# Shaping a nanobody against a bacterial lysozyme

The target, a lysozyme from Pseudomonadota: MDWPINQAGVELLKQWEGCRLTAYQDIVGVWTIGWGRTTDVQEGDTCTQEQADEWLREELVGFRDAVLKACTKPPTPNELSALTVFAYNVGVRAMTQSTALRRHNNGDPEGCIEAMKWFNMAGGRVVKGLIARRHAEAVLYQA

The starting nanobody (VHH): DVQLVESGGGLVQPGGSLRLSCAASESLASIPVVAWYRQGPGEQRELVAVILSGGASSYADSVKGRFTISRDNAKNMVYLLMSNLRPEDTAVYYCNRGDQEPWGQGTQVTVSS

The two are predicted to dock like this:
């Protein structure tokens, strides 16, 4: 499979994202399958791991392209992959409006990863799993 | 469901060194991210260090320059080498896949004169 980001980025993303091969309803009742696909999903749908990965690959193309468009300083493969995984979790809009992106664009890699680590909350509370995730993404960015 | 088992804790004097071990129940090569955490008495569990499958790593500010995380995929081991230990490093140490169940029992490190 030909991923739009490097293998380290894909592996990192998969460590925190869940994959289910039988459709389930998320917390708000939306039918979901694979790595989080909701398009054309209904009760009883199933997929293979290969199909779930292809859907993720297709989705990641969009995130990677958005990150590349937002980067005025050309990112390395590791920087691109880390920023894409970051955007996948926090959203393209949050990433493109972030101090992290601004610092990347200003040639401040240490400032970029510091600002990425600020994204450790959900629902107004610090989420410990997001702390570890941001650190792993920061490590990838500077690897 | 991967099990990570901590060992190597003990009593050590300030300024001393200790190496903790984290044994993986499955091939470590299939575990992209491993992290060490610690929890002091009455404290929340806090991140200490992170290592990626390729060996790149990062540390909490409080331990940077004193602790080294490493991994040996052939032995299915992750290590935390702790140097220049301080009383504030006293804690139960855990290794984990990034704040994900299951957690091990941890290994106690006590730094006292």

Numbering runs sequentially along each chain and follows no antibody scheme. The site is largely helical. In the binder's CDR1, P32 rests on target E11, and V33 lies against target Q15, W16 and A136. CDR2 covers target H135, A136, V139 and L140, while CDR3 reaches target Q15, W16, K128 and G129.

All structures and binding effects here, however plausible, are computed rather than measured. Each candidate makes one or more substitutions in the parent, the best design so far.

## 1. L52->V/G98->K

Problem: What happens with a shorter side chain in CDR2 and a lysine replacing glycine in CDR3?

Solution: L52->V/G98->K is predicted to destabilize the complex. In the parent, L52 lies against target A136, V139 and L140, and the backbone of binder G98 hydrogen-bonds to target W16. The candidate cannot be placed reliably. Valine may reach too little, or lysine may crowd the loop, but the two effects cannot be separated. The parent stays.

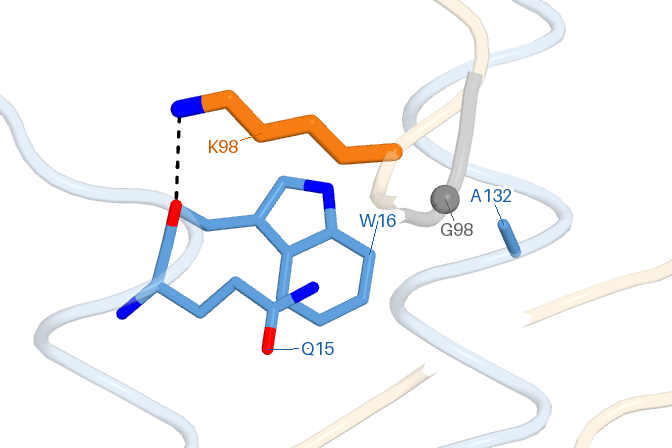
G98->K beside target Q15, W16 and A132, with the old side chain gray, the new one orange and target residues blue. Dashes in these pictures mark polar contacts in a single prediction; the text goes by what most predictions agree on, which may be fewer bonds.

## 2. P32->F

Problem: How does an aromatic ring fare in place of the CDR1 proline?

Solution: Predicted affinity rises sharply with P32->F. Proline rests only on target E11, whereas phenylalanine spreads across target A8, E11 and L12 and hydrogen-bonds through its backbone to Q15. Binder L47 also gains contact with target A132. The ring probably buries more of the helix surface, and removing proline frees a backbone NH. This candidate becomes the parent.

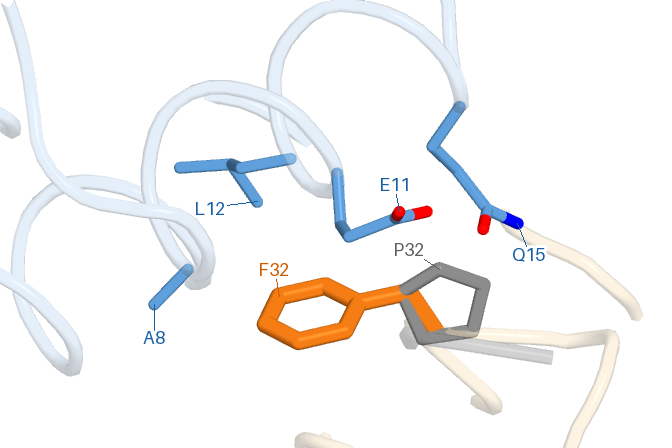
P32->F with target A8, E11, L12 and Q15.

## 3. D99->W

Problem: What follows from trading a small acid in CDR3 for tryptophan?

Solution: D99->W leaves predicted affinity about the same. Both residues lie against target K128 and G129, but tryptophan lacks aspartate's hydrogen bond to the G129 backbone, and binder Q44 stops packing against target K128. The larger surface may just offset those losses. The substitution is not kept.

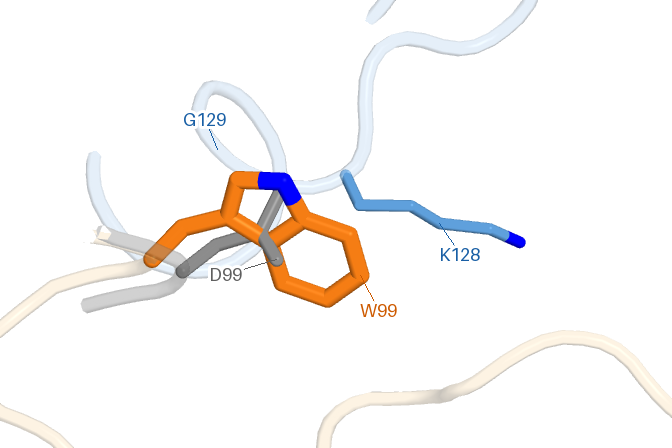
D99->W beside target K128 and G129.

## 4. L52->F

Problem: How does CDR2 respond when its leucine becomes phenylalanine?

Solution: Predicted affinity falls steeply with L52->F. Leucine covers target A136, V139 and L140; phenylalanine meets target A8, L140 and A143, and the nanobody sits differently. The shift suggests that the ring, though hydrophobic, does not fit the space leucine occupies. The parent keeps L52.

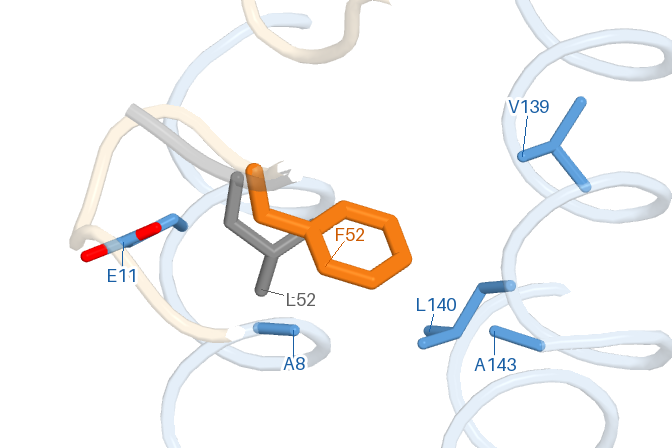
L52->F near target A8, V139, L140 and A143, with the old binder laid onto the new pose.

## 5. R97->F

Problem: What if the CDR3 arginine gives way to an uncharged ring?

Solution: R97->F is predicted to destabilize the complex greatly. Either residue makes a backbone hydrogen bond to target Q15, so the contacts do not explain the loss. Arginine's charge or flexible shape may help support the loop, and it stays in the parent.

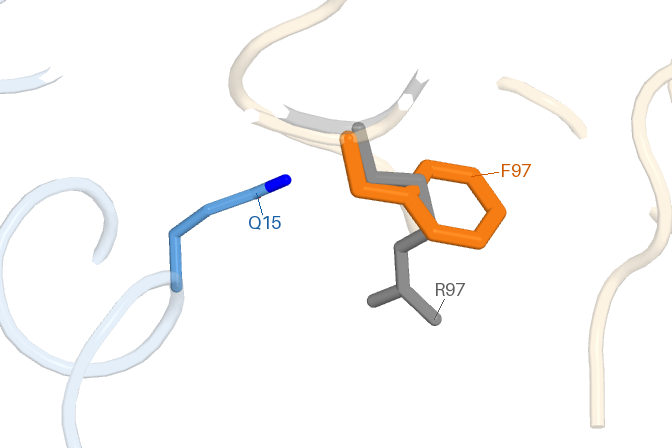
R97->F next to target Q15.

## 6. V33->W

Problem: What does a much larger side chain do at position 33 of CDR1?

Solution: Predicted affinity is far lower for V33->W. Tryptophan retains valine's backbone hydrogen bond to target Q15 and its packing against Q15, W16 and A136, and it adds target A132. However, binder G98 loses its backbone hydrogen bond to target W16. The bulk plausibly displaces CDR3, so an added contact need not be a gain. V33 stays.

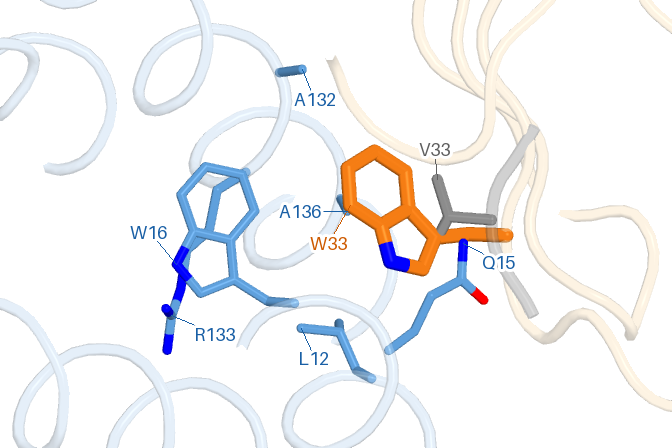
V33->W among target Q15, W16, A132 and A136.

## 7. V33->L

Problem: How does leucine, only one carbon larger than valine, fare there?

Solution: V33->L also makes predicted affinity fall sharply. No dependable bound arrangement emerges, so the new contacts are unknown. Together with the tryptophan result, this suggests that the space between target Q15, W16 and A136 suits a compact side chain. The parent is unchanged.

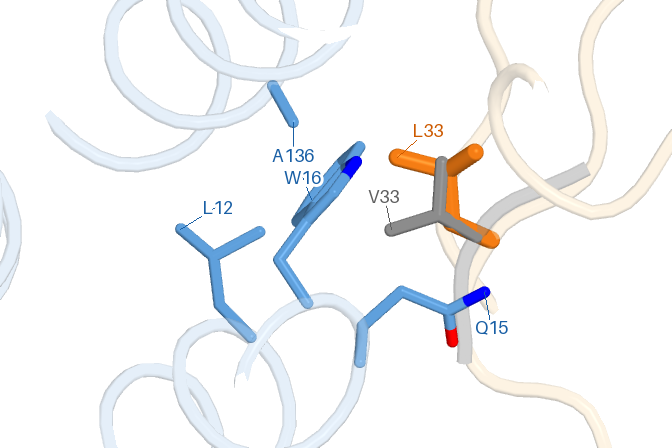
V33->L with target L12, Q15, W16 and A136.

## 8. I31->V/S58->Q

Problem: What comes of trimming a CDR1 isoleucine while lengthening a polar residue in CDR2?

Solution: Predicted affinity is lower with I31->V/S58->Q. Binder residue 31 only grazes target Q15 in either form. At position 58, serine's hydrogen bond to target H135 gives way to one from glutamine to target K117, plus packing against target A138 and V139. The H135 bond may be worth more than its replacements, though the change at 31 could also contribute. Neither substitution is kept.

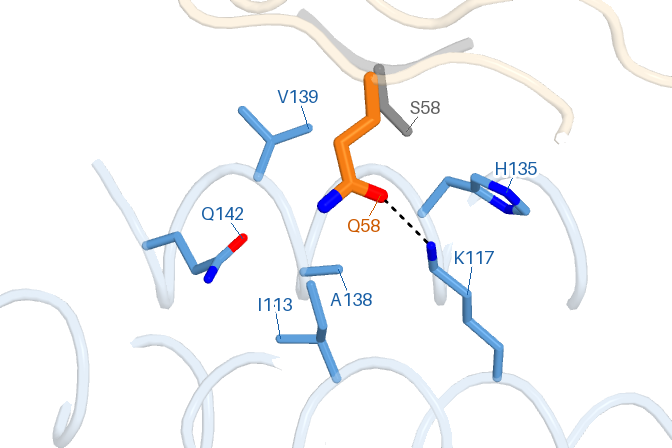
S58->Q near target K117, H135, A138 and V139.

## 9. L52->W

Problem: What is the effect of the largest aromatic side chain at CDR2 position 52?

Solution: L52->W is predicted to destabilize the complex severely. Leucine's fit against target A136, V139 and L140 gives way to an uncertain placement of the whole binder. As with phenylalanine, a broad, rigid ring seems poorly matched to this patch. Leucine remains.

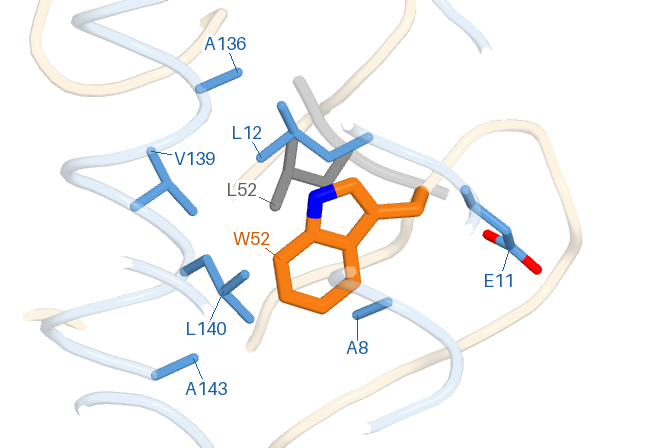
L52->W amid target residues including L12, A136, V139 and L140.

## 10. F32->I

Problem: How does a branched aliphatic residue compare with the ring in CDR1?

Solution: With F32->I, predicted affinity is much lower. Isoleucine still touches target A8, E11 and L12 and keeps the backbone hydrogen bond to target Q15, so the contact partners alone give no explanation. A flat ring may cover the same residues more completely. The parent retains F32.

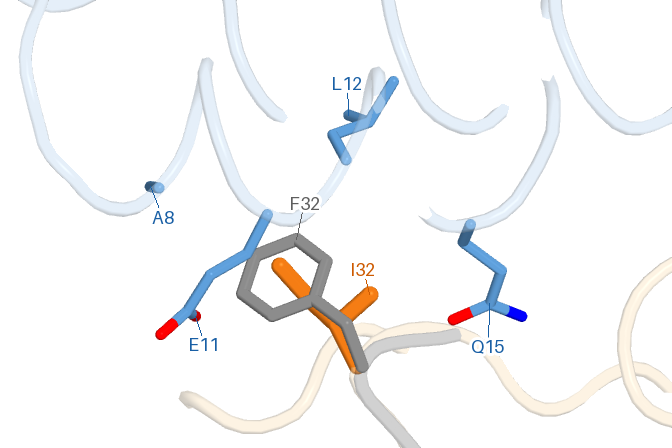
F32->I against target A8, E11, L12 and Q15.

## 11. L52->H/D99->G

Problem: What happens when CDR2 receives a histidine and CDR3 a glycine?

Solution: Predicted affinity falls a long way with L52->H/D99->G. The binding geometry is too uncertain to read. Histidine would bring a polar ring to nonpolar target A136, V139 and L140, and glycine removes the side chain that hydrogen-bonds to the target G129 backbone. Either could be responsible, and both are dropped.

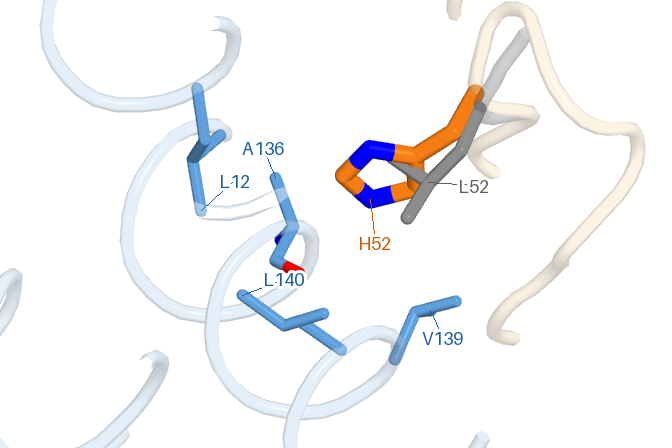
L52->H with target L12, A136, V139 and L140.

## 12. V33->I/L52->Y

Problem: How do isoleucine in CDR1 and tyrosine in CDR2 work together?

Solution: V33->I/L52->Y is predicted to destabilize the complex strongly. The parent's V33 and L52 both touch target A136, so enlarging both may overfill that region. This agrees with the single substitutions at these positions, but there is no trustworthy structure to show it, and neither change is tested alone. The parent stands.

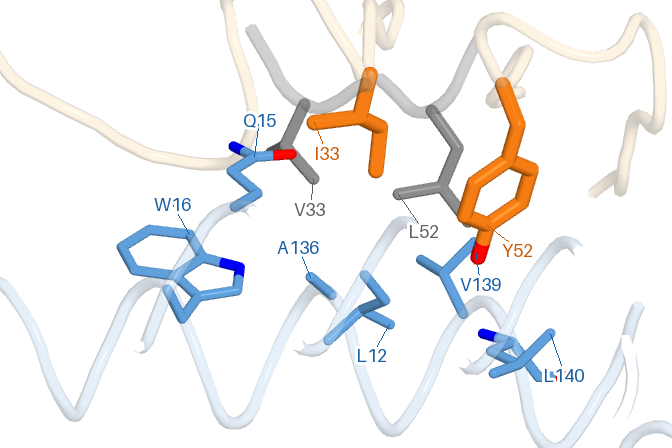
V33->I/L52->Y around target Q15, W16, A136, V139 and L140.

## 13. R97->S

Problem: What if a small polar residue replaces the CDR3 arginine?

Solution: Predicted affinity is far lower after R97->S. The backbone hydrogen bond to target Q15 persists, again leaving the loss unexplained by contacts. Since bulky phenylalanine and small serine both fare badly, a long, positively charged side chain may matter more than size alone. Serine is not adopted.

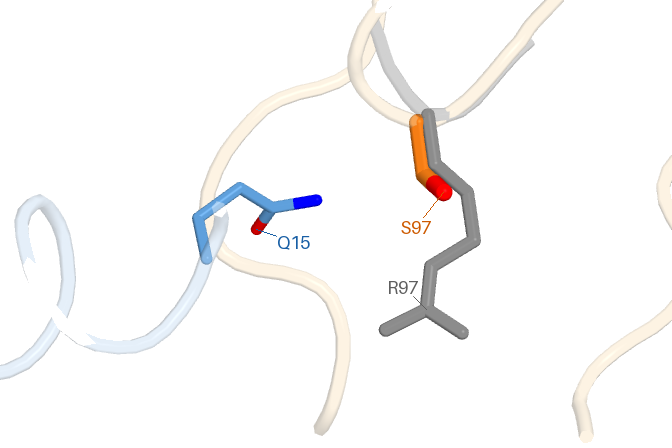
R97->S beside target Q15.

## 14. F32->L

Problem: How does leucine perform at CDR1 position 32?

Solution: F32->L brings a large fall in predicted affinity. The parent's ring spans target A8, E11 and L12, whereas the leucine candidate has no well-defined position on the target. With isoleucine also faring poorly, hydrophobicity alone appears insufficient here. F32 stays.

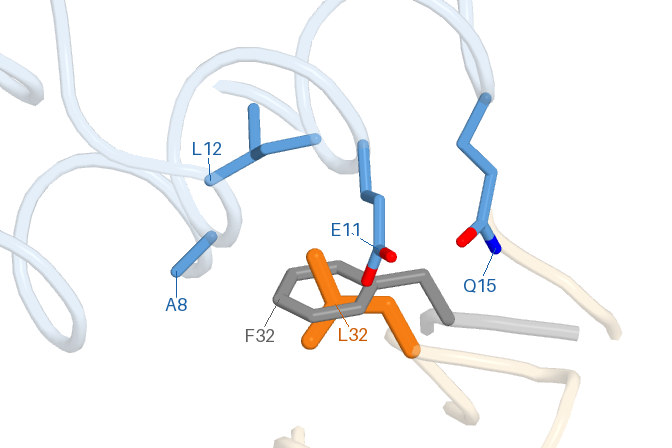
F32->L near target A8, E11, L12 and Q15.

## 15. A56->G

Problem: What does removing one methyl group from CDR2 do?

Solution: A56->G is predicted to stabilize the complex. Residue 56 of the binder only brushes target V139 before and after, and the contact changes lie elsewhere: binder V50 trades target A136 for A132, and binder L52 lets go of target L140. Glycine's backbone freedom may allow the loop to settle more comfortably. This candidate is the new parent.

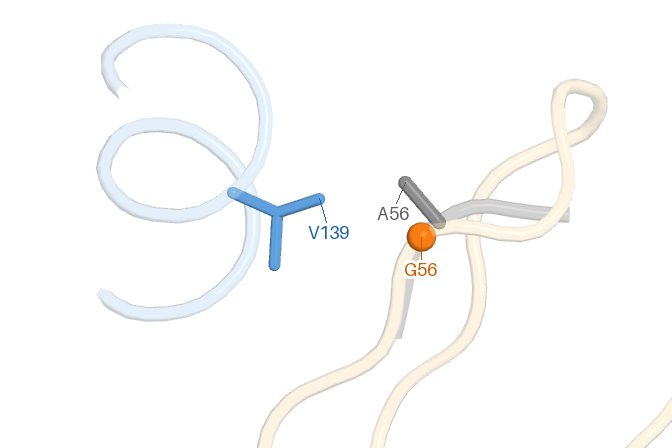
A56->G next to target V139.

## 16. V50->A

Problem: What results from shrinking another CDR2 residue, valine to alanine?

Solution: Predicted affinity falls heavily with V50->A. In the parent, V50 sits against target A132 and H135; with alanine, the binder's placement becomes unreliable. Losing two methyl groups probably leaves a gap against the helix. V50 is retained.

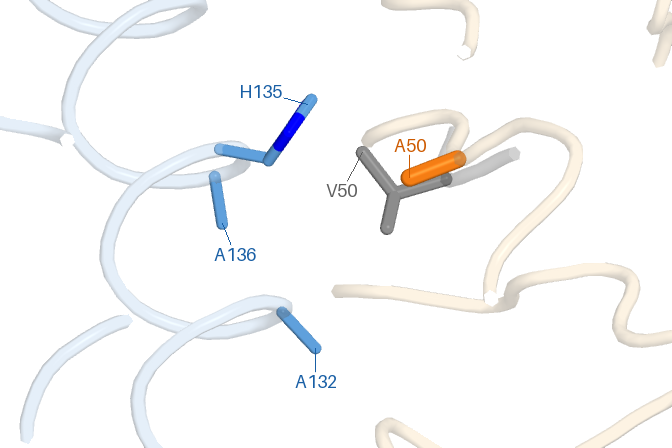
V50->A with target A132, H135 and A136.

## 17. R97->K/D99->W

Problem: How does CDR3 fare with lysine at 97 and tryptophan at 99?

Solution: Predicted affinity is higher with R97->K/D99->W. Lysine preserves the positive charge and the backbone hydrogen bond to target Q15. Tryptophan lies against target K128 and G129, as aspartate does, but gives up the hydrogen bond to G129. These contacts do not account for the gain. D99->W alone makes little difference in an earlier parent, and lysine is never tried alone, so the credit belongs to the pair. Both are kept.

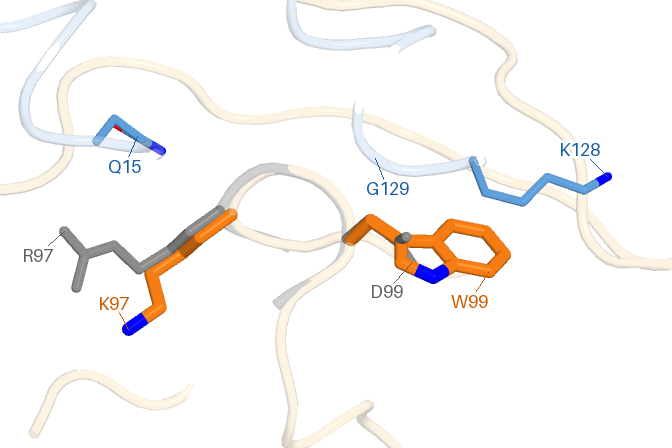
R97->K/D99->W with target Q15, K128 and G129.

## The resulting design

Candidate 17 is the best design overall. It carries P32->F/A56->G/R97->K/D99->W, its interface is modelled with confidence, and its predicted affinity is far higher than the starting nanobody's.

Its sequence: DVQLVESGGGLVQPGGSLRLSCAASESLASIFVVAWYRQGPGEQRELVAVILSGGGSSYADSVKGRFTISRDNAKNMVYLLMSNLRPEDTAVYYCNKGWQEPWGQGTQVTVSS

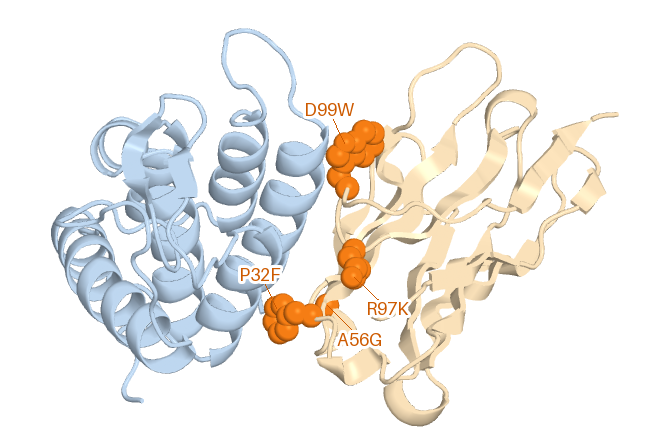
The whole final complex, with the target pale blue, the binder pale orange and side chains that differ from the start as orange spheres.

## What this target wants from a binder

In CDR1, the predictions favor phenylalanine at 32, lying across target A8, E11 and L12, and a compact valine at 33, between target Q15, W16 and A136. Target Q15 is a hydrogen-bonding hub for the backbones of binder residues 32, 33 and 97, and binder G98 bonds to neighboring target W16.

In CDR2, they favor medium aliphatic side chains: V50 against target A132 and H135, and L52 against target A136 and V139. Framework L47 extends this packing. Glycine is preferred to alanine at binder position 56 and, on weaker evidence, serine at 58 is worth keeping for its bond to target H135.

In CDR3, they favor a long, positive side chain at 97, with lysine there and tryptophan at 99 the best pairing tried.

The predictions argue against rings at binder position 52, extra bulk at 33, aliphatic replacements at 32, a smaller residue at 50 and neutral residues at 97. On these helices, matching the shape appears to matter more than adding contacts.